# Side-chain changes in a minibinder for the DNA-binding protein HU

The target was the bacterial DNA-binding protein HU.

Target sequence: MTKADFVELVQKNGEFESKAAAERAVKAFITSVTEALVKKETVSLVGFGTFSTVDVAEKSGKVPGTDKTYTKPAHTAPKFKMGKTLKDAVAGN

Starting binder sequence: SPEALERREALASLLFKAFKIFAHELTKSLIRADPGRKEEYEEAYVEMVRDFQEELEEVIRALE

Predicted complex (target, then binder):
Amino acid sequence: MTKADFVELVQKNGEFESKAAAERAVKAFITSVTEALVKKETVSLVGFGTFSTVDVAEKSGKVPGTDKTYTKPAHTAPKFKMGKTLKDAVAGN
Amino acid sequence: SPEALERREALASLLFKAFKIFAHELTKSLIRADPGRKEEYEEAYVEMVRDFQEELEEVIRALE
Repeated sequence: MTKADFVELVQKNGEFESKAAAERAVKAFITSVTEALVKKETVSLVGFGTFSTVDVAEKSGKVPGTDKTYTKPAHTAPKFKMGKTLKDAVAGN
Repeated sequence: SPEALERREALASLLFKAFKIFAHELTKSLIRADPGRKEEYEEAYVEMVRDFQEELEEVIRALE
């Protein structure tokens, strides 16, 4: 499935009059999730799942084959977790 | 029944493909919003896709 194939599904399921309207809806959804995650807010979509951020601890180690060390600083990362209804749909209830 | 399990596995595969499209687009959007953290977002993409796949596999395994 390509992005174009997905947009066609969105057009069908959302009954959008054009592919362009469906594309704008997909873009709006992505932008909205992005803005929420930048603010470290949670987006909970009942029946589907939850977008959130998680804290990733600082990581240090050695570069293989050298005496050099590296440090990746602590940061936040986006995360998605499937909701129960979506899991049930995959399981066949 | 083997036919029912096969259909559920096909559904899971389609859902995973759709999720990868979304995760990829979200990652590009995050990078545009915060380009100084590009590598962190790319790493998170890999983890998000892996975690979603593992959740799907757990759902299918519980049916066996």

Nothing was measured in a laboratory: the structures were computed, and each effect was judged from the predicted interface.

## Contacts near the target's C-terminus

Leu11→Arg gave a better predicted binder. In the binder's first helix, Leu11 had only grazed target Ala89 and Val90. Arginine lay against Val90 and donated hydrogen bonds to the backbone of target Ala89, Val90 and Ala91. Carbonyl groups exposed at the end of a helix suit a positively charged donor, which probably outweighed binder Arg8 losing its hydrogen bond to Ala91 and its contact with target Gly92. This mutant became the parent sequence.

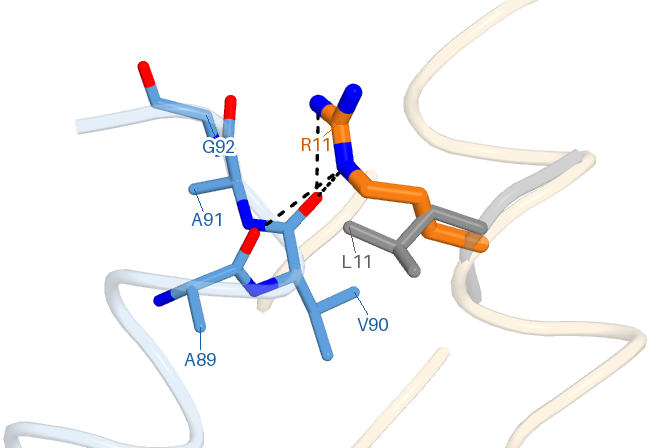
Leu11→Arg is shown with the old side chain in gray, the new one in orange, and target Ala89, Val90, Ala91 and Gly92 in blue. Dashes in these pictures mark polar contacts in a single prediction; the description keeps to bonds found in a majority of the models.

Once Glu55→Leu was made, the binder was expected to grip the target far more loosely than the parent sequence did. Glu55, in the second helix, had formed salt bridges with target Lys81 and Lys87 and a hydrogen bond to the backbone of target Met82. Leucine still touched Met82 but could make none of these polar interactions, the likely reason for the decline. The mutation was discarded.

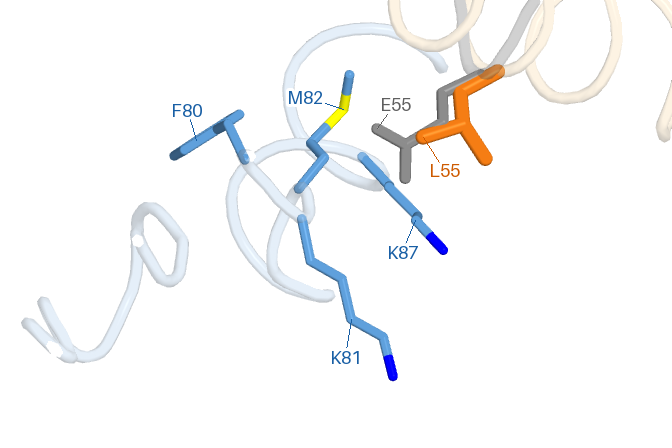
Glu55→Leu is shown with target Phe80, Lys81, Met82 and Lys87.

The Glu40→Lys/Phe52→Gly/Leu56→Phe mutant was predicted to bind much less avidly than the parent sequence and was set aside. It could not be placed reliably on the target, so its contacts were unknown. Previously, these second-helix residues had rested on the target: Glu40 on His75, Phe52 on Phe80 and Met82, and Leu56 on Met82 and Val90. Glycine removed an aromatic ring and may have destabilized the helix, but no single mutation could be blamed.

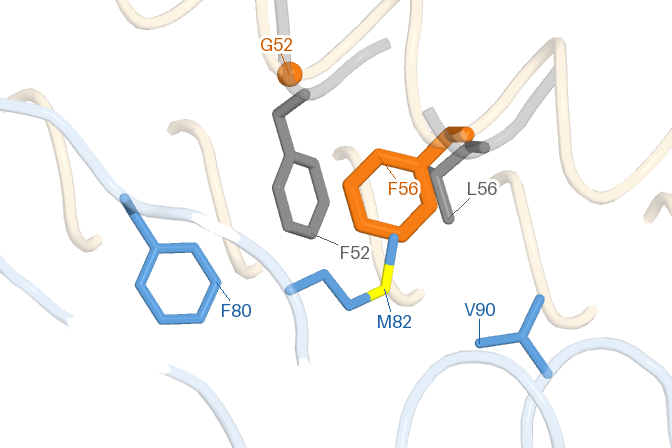
Leu56→Phe and Phe52→Gly are shown with target Phe80, Met82 and Val90.

## The binder's loop and the target's strands

Predicted affinity improved after Asp34→Gln. Aspartate, in the loop between the binder's helices, had made no lasting contact with the target, whereas glutamine settled against target Val38. A longer, uncharged side chain was plausibly easier to accommodate beside this nonpolar residue. Gln34 joined Arg11 in the parent sequence.

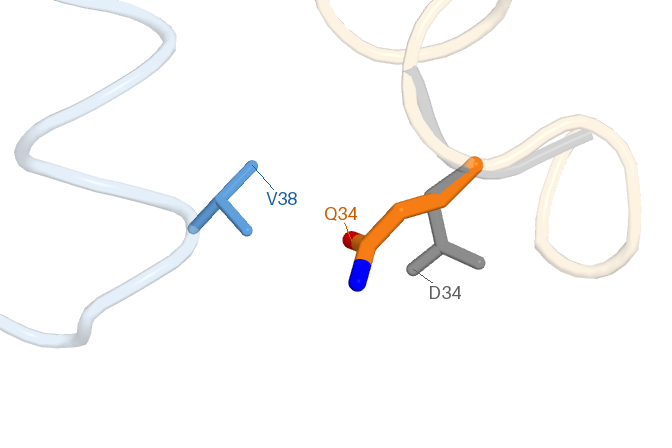
Asp34→Gln is shown beside target Val38.

Phe19→Leu/Glu40→Tyr/Glu55→Ile made a worse binder in the prediction. In the first helix, Leu19 only brushed target Phe80, on which Phe19 had rested. Ile55 touched target Met82 and Lys87 but lacked the glutamate's salt bridges and hydrogen bond, and binder Phe52 lost contact with Met82. Tyr40 reached target Lys72 as well as His75, and binder Leu15 met target Val90, but these gains apparently did not offset the losses. None of the mutations was kept.

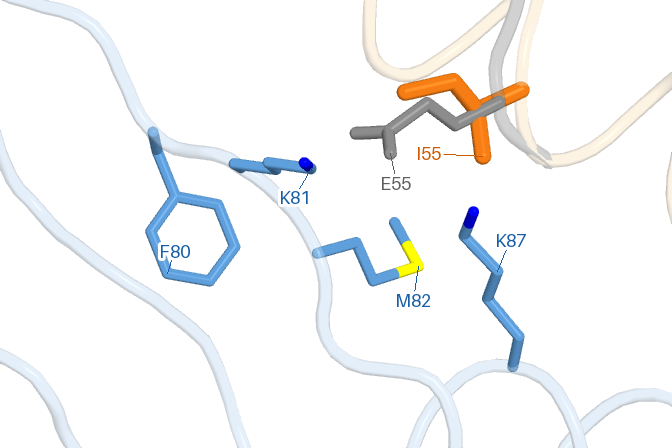
Glu55→Ile is shown with target Phe80, Lys81, Met82 and Lys87.

## The N-terminal part of the binder's first helix

With Arg11→Val in place, the modelled grip was looser than that of the parent sequence. Valine made only glancing contact with target Val90, and its short hydrocarbon side chain could not replace the hydrogen bonds from arginine to the target's backbone. Arg11 was retained.

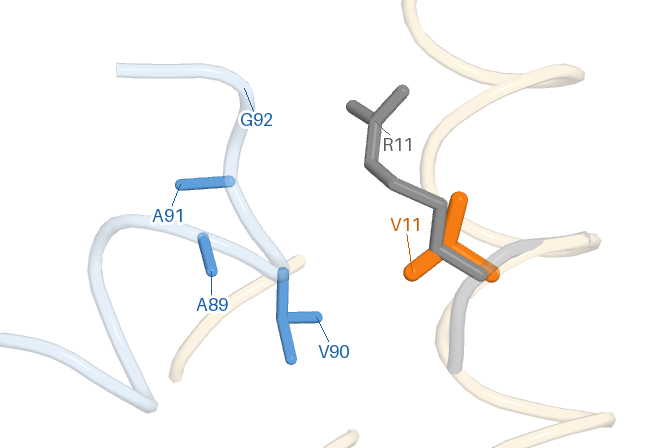
Arg11→Val is shown with target Ala89, Val90, Ala91 and Gly92.

The Arg11→Leu mutant was expected to bind far less avidly than the parent sequence. This reversion gave up the backbone hydrogen bonds and left leucine skimming target Ala89 and Val90. Since a side chain larger than valine did not help, the position seemed to need a long hydrogen-bond donor more than nonpolar bulk. Arginine again stayed.

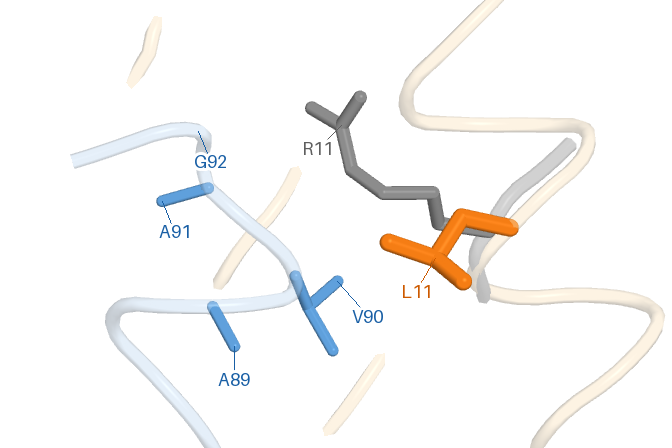
Arg11→Leu is shown with target Ala89, Val90, Ala91 and Gly92.

Computed affinity rose after Arg8→Ala/Leu14→Phe/Glu55→Asp. Leu14 had lacked a consistent partner, but the phenylalanine ring reached target Met1 and Leu9. Ala8 preserved the contact with target Ala91, while Asp55 kept the salt bridges to target Lys81 and Lys87, though not the hydrogen bond to the target's Met82 backbone. Binder Met48 also gained contact with target Phe80. The added nonpolar packing offered a reasonable explanation, although the individual contributions were not separated. All three mutations entered the parent sequence.

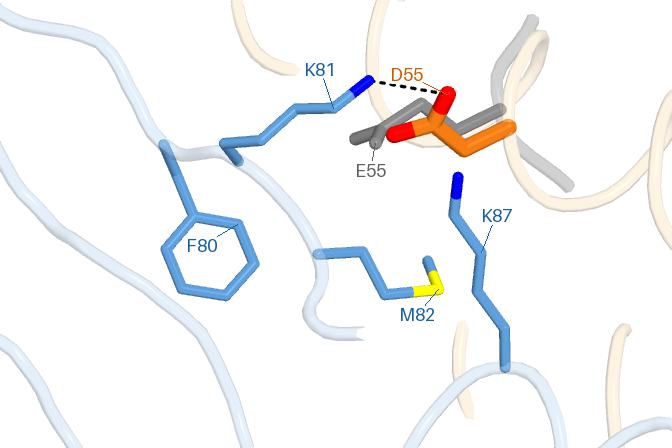
Glu55→Asp is shown with target Phe80, Lys81, Met82 and Lys87.

Ala8→Lys/Phe14→Met/Phe19→Leu yielded a poorer predicted binder. Lys8 still touched target Ala91, but Met14 lost target Leu9 and scarcely reached Met1. Leu19 this time lay against target Phe80 and Met82, and binder Leu15 gained target Val90. In the binder's second helix, however, Met48 parted from Phe80, Phe52 parted from Met82, and Asp55 lost its salt bridge to target Lys81. Removing the aromatic rings may have disturbed neighbouring packing. The mutant was not carried forward.

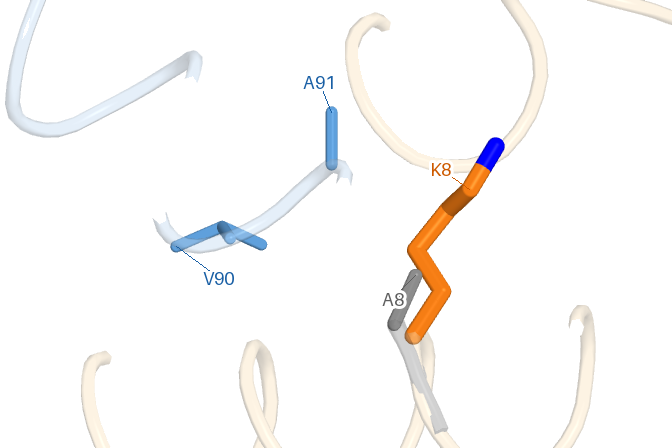
Ala8→Lys is shown with target Val90 and Ala91.

## The central packing surface

Once Phe19→Ile was introduced, the binder was predicted to hold the target more loosely than the parent sequence did. Isoleucine lost the contact with target Phe80 and only grazed target Phe48. Binder Asp55 also ceased to touch target Met82, although binder Met48 gained target Lys79. This single mutation suggested that a smaller, β-branched side chain could not fill the space occupied by the ring. Phe19 was kept.

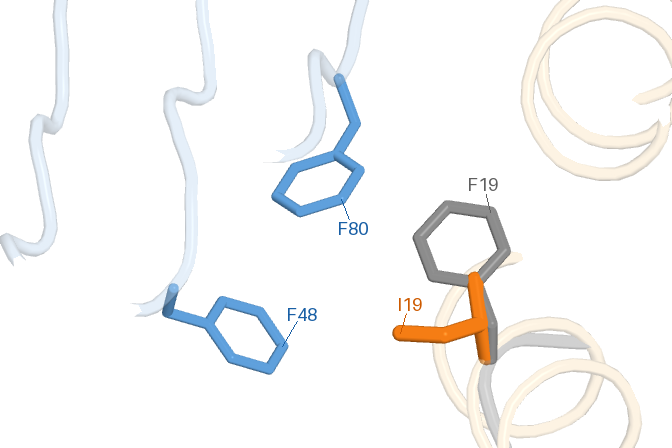
Phe19→Ile is shown with target Phe48 and Phe80.

The Leu26→Val/Leu30→Phe/Leu63→Phe mutant was modelled as binding much less avidly than the parent sequence and was rejected. Leu26 had nestled against target Val33, Leu37 and Phe51, none of which the shorter valine reached. Phe30 added Leu37 to its position's target partners, Thr34 and Pro78, while Phe63 remained on target Ala91.

Around the binder's loop, Ser29 and Arg37 lost their hydrogen bonds to target Thr34 and Thr76, respectively, and Gln34 left target Val38. Redistributing bulk may have unseated this region. New contacts from binder Met48 and Glu58 to target Lys79 and Lys87 did not make up the difference.

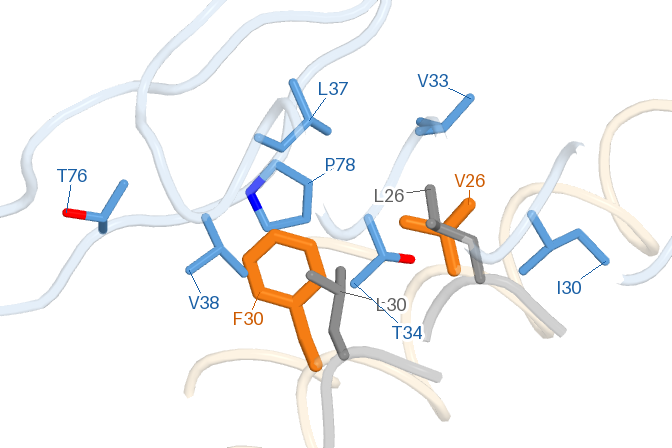
Leu30→Phe and Leu26→Val are shown with target residues including Val33, Thr34, Leu37 and Pro78.

Predicted affinity was essentially unchanged after Glu25→Asp. The shorter acid, in the first helix, no longer packed against target Lys3 but kept the salt bridge to it and the contact with target Ile30. Charge therefore seemed more important here than length. With no clear gain, the parent sequence retained Glu25.

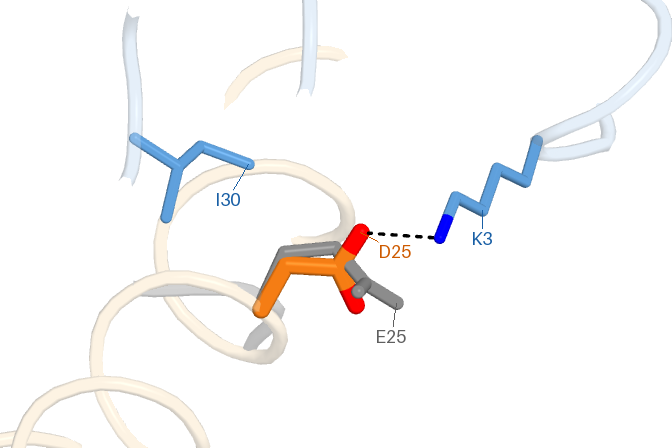
Glu25→Asp is shown with target Lys3 and Ile30.

## Polar contacts and their nonpolar neighbours

Arg11→Leu, now made in the parent sequence carrying Ala8, Phe14 and Asp55, gave a worse predicted binder. Leucine did rest on target Val90 here, but the hydrogen bonds to the target's backbone disappeared. Binder Leu15 also lost target Leu86, and Asp55 lost its salt bridge to target Lys81. Nonpolar contact again appeared an inadequate substitute, and Arg11 remained.

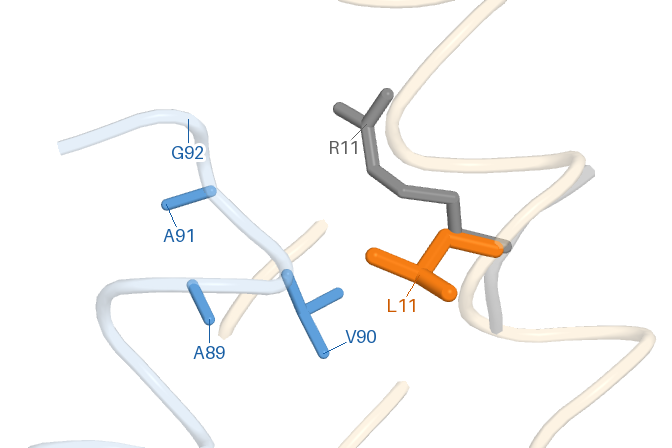
Arg11→Leu is shown with target Ala89, Val90, Ala91 and Gly92.

After Ala18→Glu/Leu26→Lys/Arg37→Ala, the expected grip was far looser than that of the parent sequence. No dependable binding arrangement emerged, leaving only the old contacts as a guide. Ala18 had faced target Phe6, and Leu26 had faced target Val33, Leu37 and Phe51, so the new charges were probably costly to bury. Alanine also removed the loop side chain that had hydrogen-bonded to the backbone of target Thr76. These effects could not be separated, and the mutant was dropped.

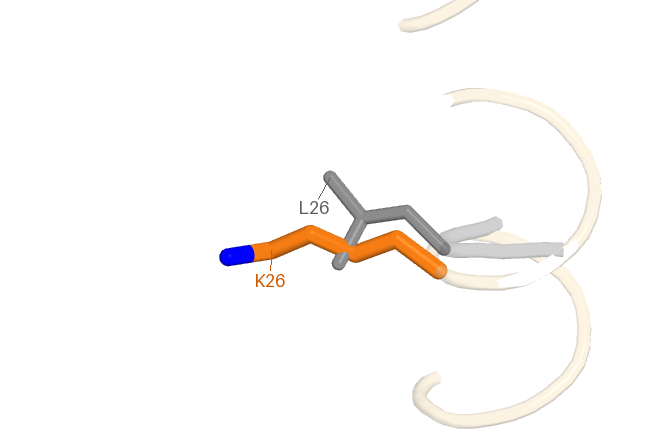
Leu26→Lys is shown with the old binder superimposed on the new pose, with no target residue near enough to draw.

The Ala8→Lys/Arg11→Leu/Asp55→Glu mutant was predicted to bind far less avidly than the parent sequence. Lys8 formed a hydrogen bond to the backbone of target Ala91, and Glu55 maintained the salt bridges to target Lys81 and Lys87. Leu11, however, lost the arginine's hydrogen bonds, while binder Ala18 and Met48 drew away from target Phe6 and Phe80, respectively. The earlier single mutants pointed to the loss of Arg11 as a likely contributor. The parent sequence stood.

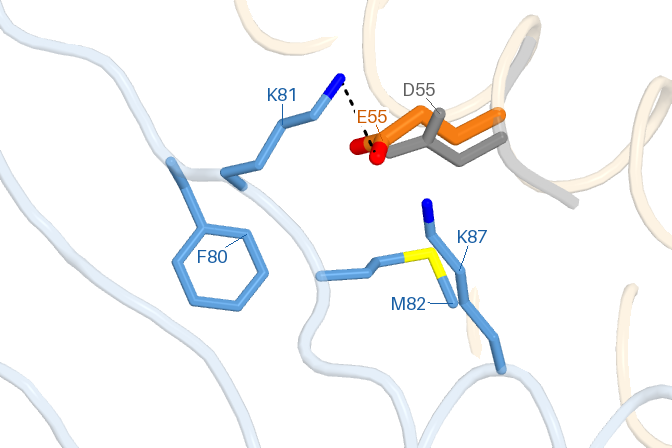
Asp55→Glu is shown with target Phe80, Lys81, Met82 and Lys87.

Computed affinity was sharply reduced after Ala12→Val/Phe14→Arg/Arg37→Gln, and the binder's placement was too uncertain to assign contacts. In the parent sequence, Ala12 had lightly touched target Val90, Phe14 had covered target Met1 and Leu9, and Arg37 had bonded to the backbone of target Thr76. A charge on a nonpolar patch, a shorter donor in the loop and valine's lower helix propensity could each have contributed. The mutations were not adopted.

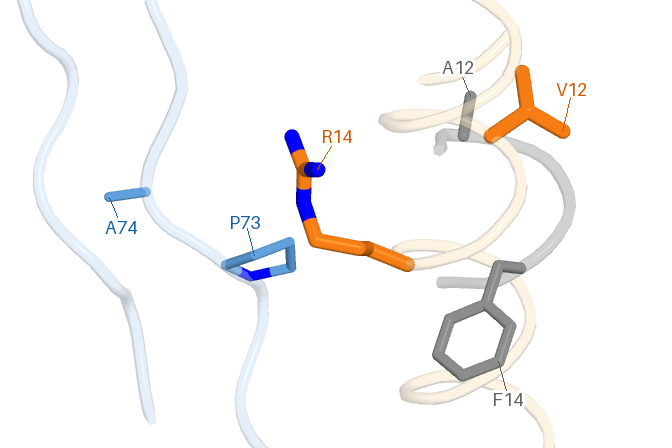
Phe14→Arg and Ala12→Val are shown with target Pro73 and Ala74, with the old binder superimposed on the new pose.

## The interface as a whole

The best design of the series carried Arg8→Ala/Leu11→Arg/Leu14→Phe/Asp34→Gln/Glu55→Asp and was predicted to bind far better than the starting sequence.

Final binder sequence: SPEALERAEARASFLFKAFKIFAHELTKSLIRAQPGRKEEYEEAYVEMVRDFQEDLEEVIRALE

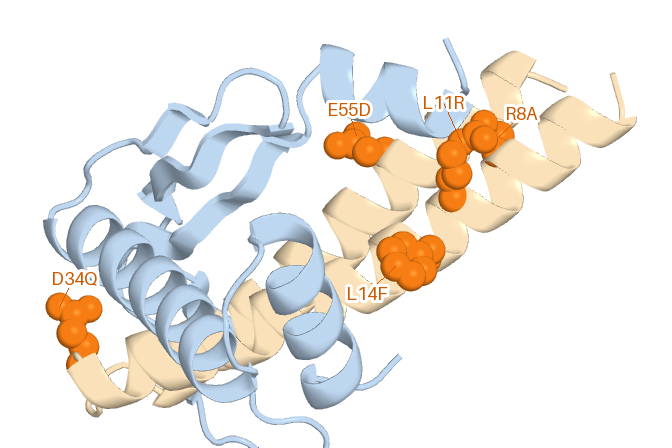
The final complex is shown with the target in pale blue, the binder in pale orange and the side chains that differ from the start as orange spheres.

The predictions favored a broad nonpolar face spanning both binder helices. On the first, Phe14 met target Met1 and Leu9, Ala18 met target Phe6, Phe19 met target Phe80, and Leu26 met target Val33, Leu37 and Phe51. On the second, Phe52 and Leu56 lay around target Met82. Only the preference for phenylalanine at position 19 was tested alone, so the others rested on combined mutations. Binder Phe22, against target Phe29, Ile30 and Phe51, was never varied.

Around this face, the predictions favored arginine at binder position 11 to meet the backbone at the end of the target's last helix, and glutamine over aspartate at position 34 beside target Val38. They also favored an acid at position 55, between target Lys81 and Lys87, and accepted either acid at position 25 opposite target Lys3. They disfavored aliphatic side chains at positions 11 and 55, as well as combinations that shrank the large residues of the nonpolar face or placed charges within it.